Mutating a minibinder against a staphylococcal SarA/SarZ/Rot-like protein

The target was a SarA/SarZ/Rot-like helix-turn-helix transcriptional regulator from Staphylococcus.

Target sequence: MQSPMTQTSESIFYYELHRKQLLNQVKKHYDLKLNDLLFLKHLLACDSTCIPLYQVKRNLTFSLMEVHKSLTTLTDQRIIGKKRSNEDERKVFITLTEEQIEKIKQLLNEFEVLQQNVLQGMN

Starting binder: MKAEIERLRKLAKENPNEGVKALFKFFEDVERRGRNPADVDALEEIGRYLADAKGLDPALRDEIKDFLN

Predicted structure:
Amino acid sequence: MQSPMTQTSESIFYYELHRKQLLNQVKKHYDLKLNDLLFLKHLLACDSTCIPLYQVKRNLTFSLMEVHKSLTTLTDQRIIGKKRSNEDERKVFITLTEEQIEKIKQLLNEFEVLQQNVLQGMN
Amino acid sequence: MKAEIERLRKLAKENPNEGVKALFKFFEDVERRGRNPADVDALEEIGRYLADAKGLDPALRDEIKDFLN
């Protein structure tokens, strides 16, 4: 079955309309940007409670400023943790408590529902 | 860009906290326009200066260190 997105969603205009509405909803509900959600999705995929920042910079297709912005936003909101090695200040780790992991999973599940509602409602 | 980088260098010396904020906005602009290696090198040099500047807010110092590494 062809999804509605496949037929009309390839036009730049259709994508821009849907993307704009989706970004507004993410900001309204979570006070986050879409890049922040992509950042969190990447962290869950690492399947670790302690993730070296250099690994995120290397493996995520974000620019350095995009990584910086998401790291700062997510840390400031306490959605993730951060620690710096006392022995080598270049070694920074993203930390995730079990509670934080469960909240991130719930947030991404809620985003999936929101995405489905936005895309289906625009048809 | 050279003139704006020199203005940033002066700001970094005069007001490190505002220098860090301006540096990040400048990196954002460079990334948007396409990265010029000479401009990136100059901005990173200013960032290393700022990371050790006296009077810099500890939170901003932490941010610039995270970014540079």
């Amino acid at each position: 079955m062809q999804s509605p997105m496949t037929q009309t969603s390839e036009s730049i205009f259709y994508y821009e309309l849907h993307r704009k509405q989706l970004l507004n909803q993410v900001k309204k509900h979570y006070d986050l940007k879409l890049n922040d959600l992509l950042f969190l999705k990447h962290l869950l995929a690492c399947d670790s409670t302690c993730i070296p920042l250099y690994q995120v910079k290397r493996n995520l297709t974000f620019s350095l400023m995009e990584v910086h912005k998401s790291l700062t936003t997510l840390t400031d909101q306490r959605i993730i943790g951060k620690k710096r090695s006392n022995e080598d200040e270049r070694k920074v780790f993203i930390t995730l408590t079990e509670e934080q992991i469960e909240k991130i999973k719930q947030l991404l599940n809620e985003f999936e529902v929101l995405q489905q509602n936005v895309l289906q409602g625009m048809n | 860009m050279k003139a704006e980088i020199e203005r940033l260098r002066k700001l970094a010396k005069e007001n490190p906290n505002e220098g860090v904020k301006a540096l990040f906005k400048f990196f954002e602009d460079v990334e948007r326009r396409g990265r010029n290696p000479a401009d990136v090198d100059a901005l990173e040099e200013i960032g290393r200066y700022l990371a050790d500047a006296k009077g810099l807010d500890p939170a901003l110092r932490d941010e610039i260190k995270d970014f540079l590494n």

Every structure and binding outcome here was computed by a model, not measured.

The first candidate changed the binder's lysine 65 to tyrosine and phenylalanine 67 to leucine. In the binder's fourth helix, Lys65 had formed a salt bridge with the target's Glu89, while Phe67 lay against its Leu64, Met65 and His68. Predicted affinity improved greatly, and this became the running best. Tyr65 rested on the target's Glu89 and Arg90, and Leu67 kept the old contacts while adding a backbone hydrogen bond to the target's Lys57. Broader packing may have outweighed the lost charge pairing, though neither mutation was tested alone.

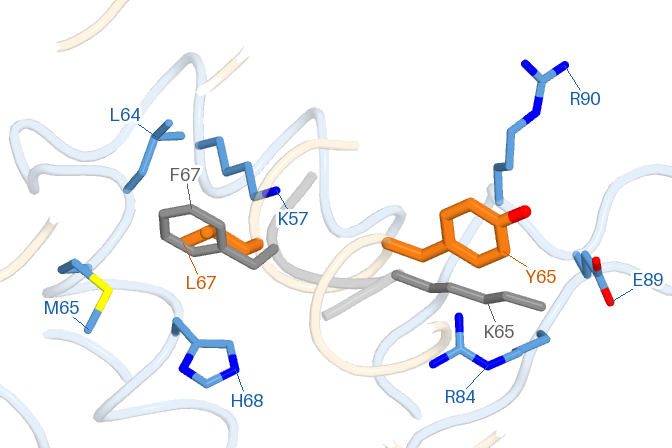
Lysine 65 to tyrosine and phenylalanine 67 to leucine, with old side chains gray, new ones orange and target residues, including Leu64, Met65, His68, Glu89 and Arg90, blue. Here and below, any dashes link polar atoms that lie close in one sampled model; the text goes by what most predictions agree on, which may be fewer bonds.

Next came aspartate 62 to methionine and leucine 67 to lysine. Asp62, also in the fourth helix, had held the target's Arg84 through a salt bridge and a backbone hydrogen bond, and Leu67 covered the patch around its Leu64 and Met65. Binding was expected to fall far below the running best. The model could not place this binder reliably, plausibly because a charge had been pushed into a greasy patch.

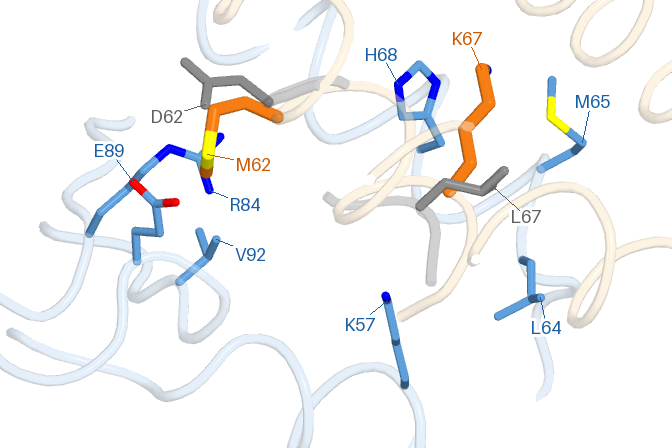
Aspartate 62 to methionine and leucine 67 to lysine, laid onto the earlier pose near the target's Leu64, Met65, His68 and Arg84.

Phenylalanine 27 to alanine was tried alone. From the binder's second helix, Phe27 had pressed on the target's Met65. Predicted binding suffered badly, and no dependable pose emerged. A methyl group probably could not fill the space the ring had occupied, whether against the target or within the binder.

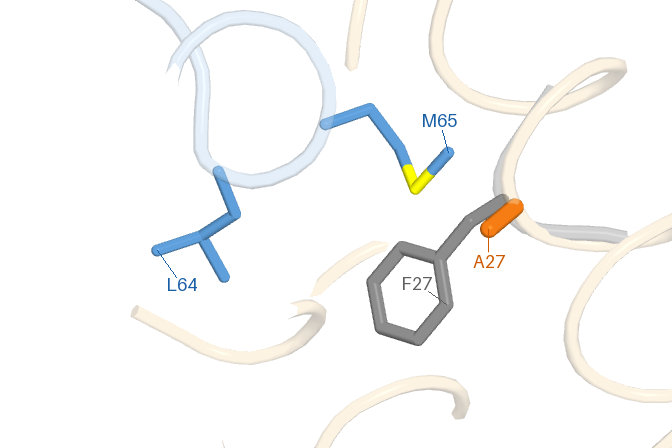
Phenylalanine 27 to alanine, laid onto the earlier pose beside the target's Leu64 and Met65.

Another candidate paired phenylalanine 24 to alanine with tyrosine 65 to phenylalanine. Phe24, in the second helix, had touched the target's Met65 and His68, and Tyr65 its Glu89 and Arg90. Grafting these onto the running best sharply loosened its modelled grip, leaving the pose uncertain. Losing a whole ring at position 24 seemed a likelier cause than losing a hydroxyl at 65, but the two were not separated.

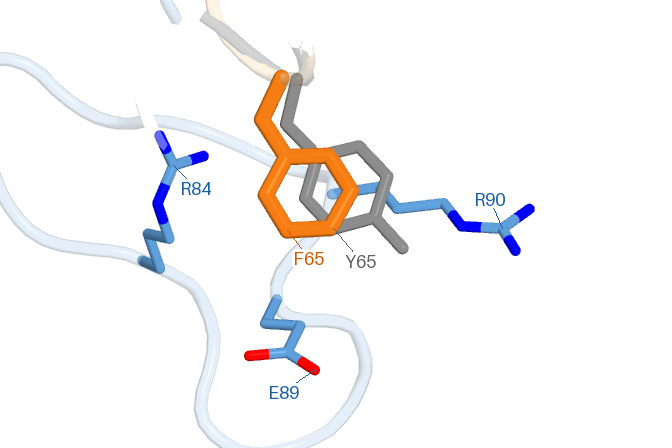
Tyrosine 65 to phenylalanine, with the target's Arg84, Glu89 and Arg90.

Two neighbors were then changed, aspartate 62 to arginine and glutamate 63 to aspartate. Asp62 had paired with the target's Arg84, while Glu63 only grazed its His68. The predicted outcome was essentially no change, and the running best stayed. Arg62 kept the backbone hydrogen bond and packing with Arg84 despite their like charges, and Asp63 made no lasting contact. The old salt bridge was apparently dispensable, although a new one between the binder's Arg35 and the target's Glu66 may have compensated.

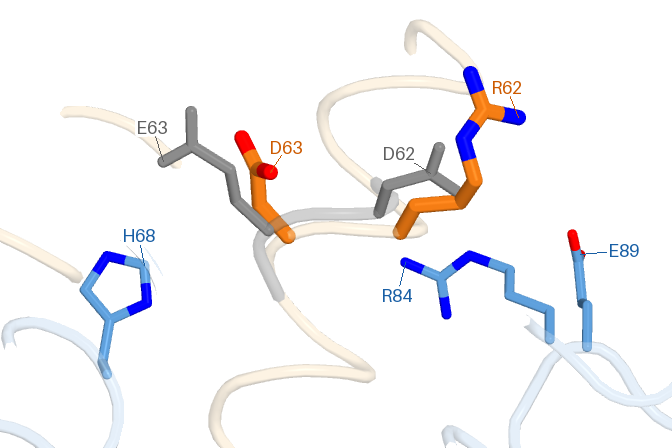
Aspartate 62 to arginine and glutamate 63 to aspartate, with the target's His68, Arg84 and Glu89.

The binder's C-terminal residue, which leaned on the target's Arg90, was mutated from asparagine 69 to tyrosine. With this applied, predicted binding was enhanced, and the candidate became the running best. Tyr69 touched the same partner. An aromatic ring offers arginine a broader, flatter surface than a small amide does, which may explain the gain.

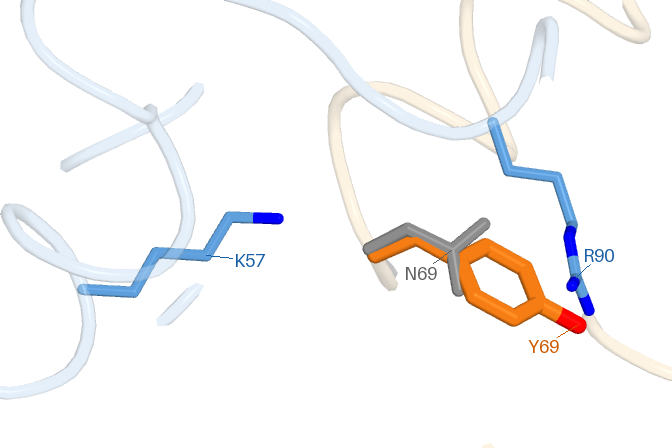
Asparagine 69 to tyrosine, with the target's Lys57 and Arg90.

The following candidate combined phenylalanine 27 to methionine with leucine 60 to histidine. Phe27 had contacted the target's Met65, whereas Leu60, in the fourth helix, had no consistent partner on the target. Predicted affinity was about unaltered, so neither mutation was kept. Met27 still met the target's Met65, and His60 stayed out of the interface. Set beside the alanine result, this suggested that position 27 needed hydrophobic bulk but not necessarily a ring.

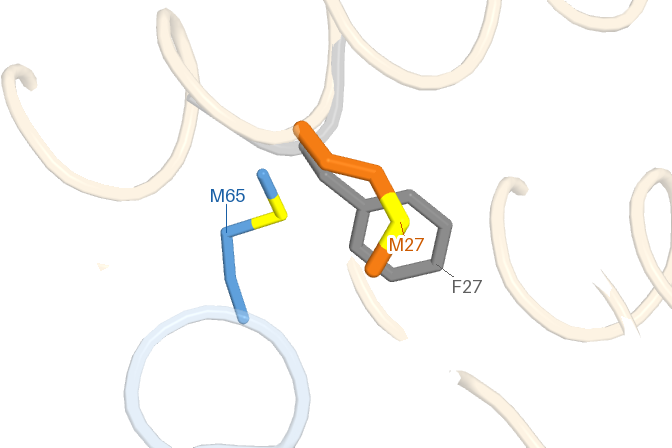
Phenylalanine 27 to methionine, with the target's Met65.

Phenylalanine 24 to arginine came together with glutamate 44 to arginine. Phe24 had sat on the target's Met65 and His68, and Glu44, in the third helix, against its Leu64. This variant was expected to bind far less well than the running best, and the model settled on no convincing arrangement. Both mutations brought positive charge to a largely nonpolar surface, so either could have been responsible.

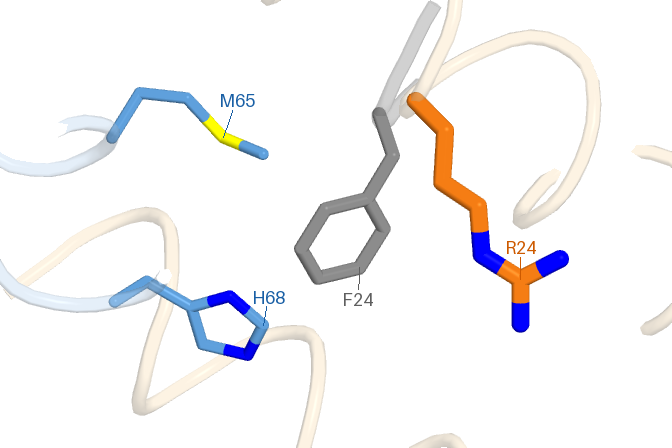
Phenylalanine 24 to arginine, laid onto the earlier pose by the target's Met65 and His68.

Back in the fourth helix, arginine 61 to alanine was joined by leucine 67 to asparagine. Arg61 had only brushed the target's Glu89, while Leu67 nestled among its Leu64, Met65 and His68. Computed binding suffered heavily, again without a trustworthy pose. Asparagine is close to leucine in size but polar, so, like lysine earlier, it probably suited this patch poorly. A cost from losing Arg61 could not be excluded.

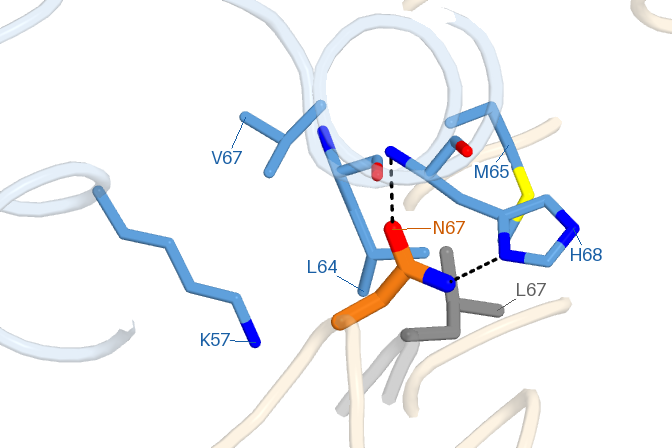
Leucine 67 to asparagine, with the target's Lys57, Leu64, Met65, Val67 and His68.

At the binder's tail, one candidate carried leucine 68 to isoleucine and tyrosine 69 to asparagine. Leu68 had lightly touched the target's Lys57 and Leu64, and Tyr69 lay on its Arg90. Adding the pair to the running best greatly weakened its predicted hold. Ile68 skimmed only Lys57, and Asn69 still reached Arg90. The reversal at position 69 presumably gave back the earlier gain from the ring.

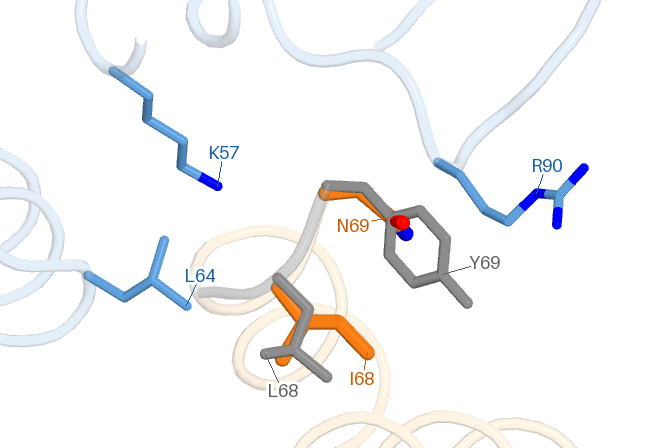
Leucine 68 to isoleucine and tyrosine 69 to asparagine, with the target's Lys57, Leu64 and Arg90.

Leucine 68 to isoleucine was then made by itself, replacing the residue that skirted the target's Lys57 and Leu64. The result was a predicted decline, though smaller than with the pair. The faint touch on Leu64 vanished again, while Tyr69 gained a backbone hydrogen bond to the target's Lys57. These shifts explained little, but isoleucine branches close to the backbone and may have fitted the helix end less well.

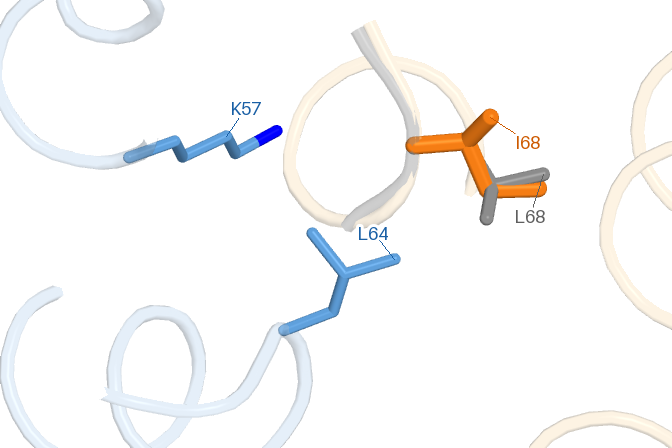
Leucine 68 to isoleucine, with the target's Lys57 and Leu64.

In the second helix, the next mutations were glutamate 28 to phenylalanine and glutamate 31 to tyrosine. Glu28 had formed a salt bridge with the target's Lys69, Glu31 had hydrogen-bonded to its Ser63 close to the like-charged Glu66, and both touched its Met65. With the two rings in place, modelled binding was much reduced. Phe28 lay against Lys69, and Tyr31 touched Ser63 and hydrogen-bonded to Glu66. These contacts apparently could not replace the salt bridge, the bond to Ser63 and the packing on Met65.

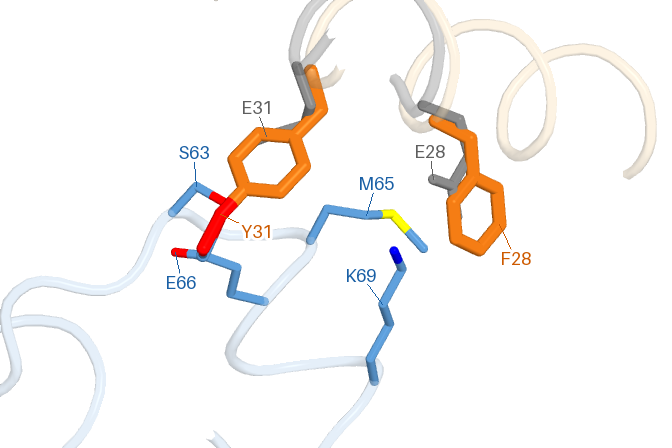
Glutamate 28 to phenylalanine and glutamate 31 to tyrosine, with the target's Ser63, Met65, Glu66 and Lys69.

In the same helix, phenylalanine 26 to valine was combined with phenylalanine 27 to methionine. Phe26 had made no persistent contact with the target, and Phe27 rested on its Met65. Predicted affinity improved, making this the running best. Val26 also stayed off the target and Met27 only just reached Met65, so the contacts did not explain the gain. Since Met27 had appeared in a neutral candidate, Val26 may have helped through the binder's own packing, but it was never tested alone.

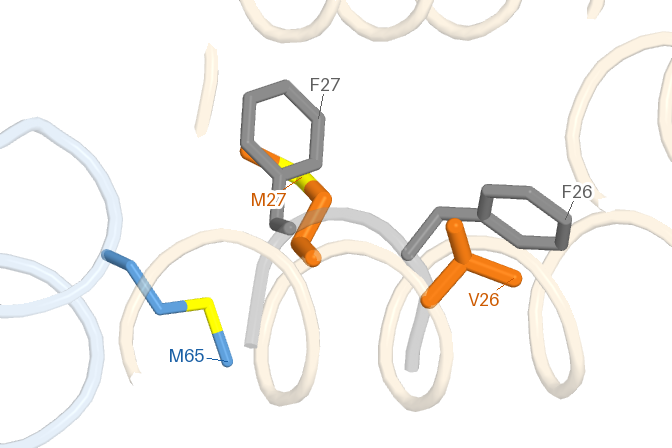
Phenylalanine 26 to valine and phenylalanine 27 to methionine, with the target's Met65.

Then came phenylalanine 24 to leucine and glutamate 63 to phenylalanine. Phe24 had spanned the target's Met65 and His68, and Glu63 by now also lay against His68. Binding was expected to drop well below the running best. Phe63 touched His68, but Leu24 reached only Met65. Elsewhere, Glu28 lost its salt bridge to the target's Lys69, and Leu67 its contact with Met65. A smaller side chain at 24, a bulkier one at 63, or both may have shifted how the helices sat.

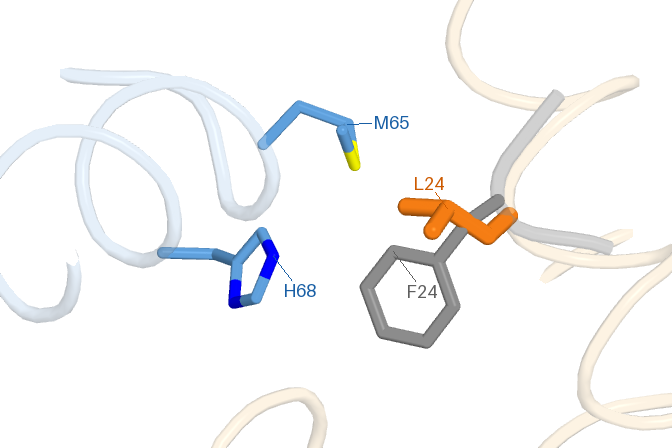
Phenylalanine 24 to leucine, with the target's Met65 and His68.

A further candidate took glutamate 28 to threonine and glutamate 31 to methionine. The glutamates had supplied the salt bridge to the target's Lys69 and the hydrogen bond to its Ser63. Here, predicted binding suffered severely. Thr28 hardly reached the target's Met65 and Lys69, while Met31 lay against Met65 and Glu66 without the hydrogen bond. As with the aromatic pair, removing the repulsion near Glu66 seemingly did not repay the lost polar links.

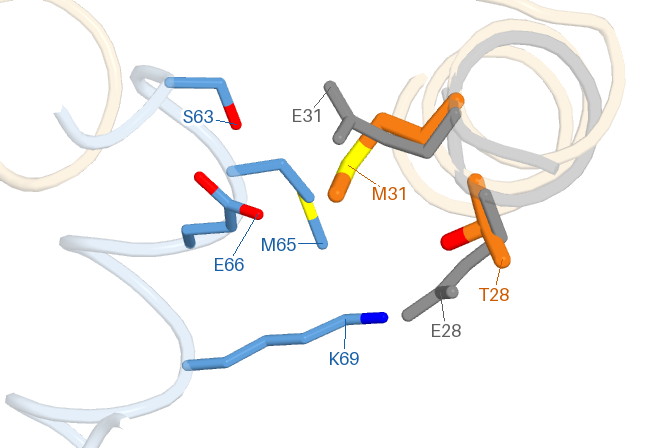
Glutamate 28 to threonine and glutamate 31 to methionine, with the target's Ser63, Met65, Glu66 and Lys69.

Tyrosine 65 to lysine was tried with tyrosine 69 to isoleucine. Both rings had rested on the target's Arg90, with Tyr65 also covering its Glu89. Grafting these onto the running best loosened its predicted grip a great deal. Lys65 restored the salt bridge to Glu89, and Ile69 turned to the target's Tyr54 and Val92, with a backbone hydrogen bond to Lys57. Neither touched Arg90, and that loss plausibly outweighed the new contacts.

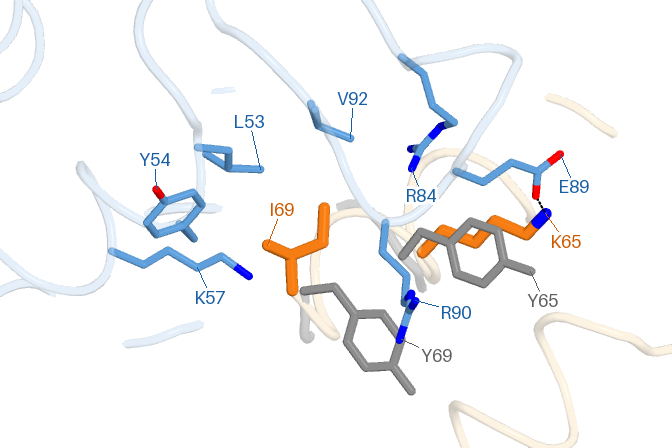
Tyrosine 65 to lysine and tyrosine 69 to isoleucine, with the target's Tyr54, Lys57, Glu89, Arg90 and Val92.

The best design overall therefore carried Val26, Met27, Tyr65, Leu67 and Tyr69. It had a confidently modelled interface and was predicted to bind far better than the starting binder.

Final binder: MKAEIERLRKLAKENPNEGVKALFKVMEDVERRGRNPADVDALEEIGRYLADAKGLDPALRDEIYDLLY

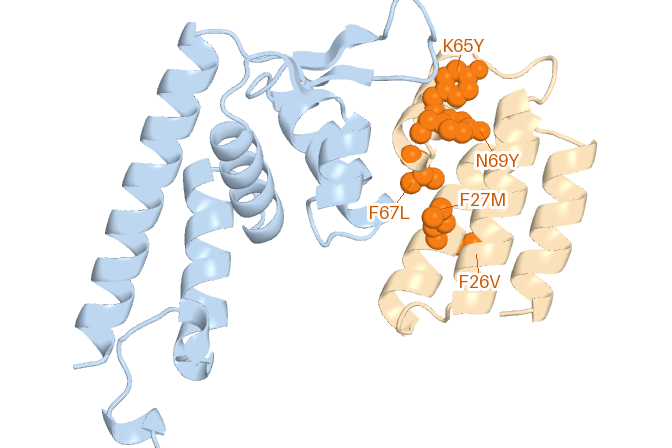
The final complex, with the target pale blue, the binder pale orange and side chains that differ from the start as orange spheres.

For this target, the predictions favored hydrophobic cover over its Leu64, Met65 and His68, supplied by the binder's Phe24 and Leu67, with methionine or phenylalanine at 27. They favored tyrosines at binder positions 65 and 69 against the target's Arg90, and glutamates at 28 and 31 for its Lys69 and Ser63. The binder's Asp66 formed salt bridges with the target's Lys82 and Arg84 but was never mutated, while the charge at binder position 62 appeared negotiable.

The predictions argued against alanine at binder position 27 and isoleucine at 68, each tested alone. On the weaker evidence of paired mutations, they also disfavored replacing Phe24, putting a polar or charged side chain at 67, and giving up both glutamates or both tyrosines.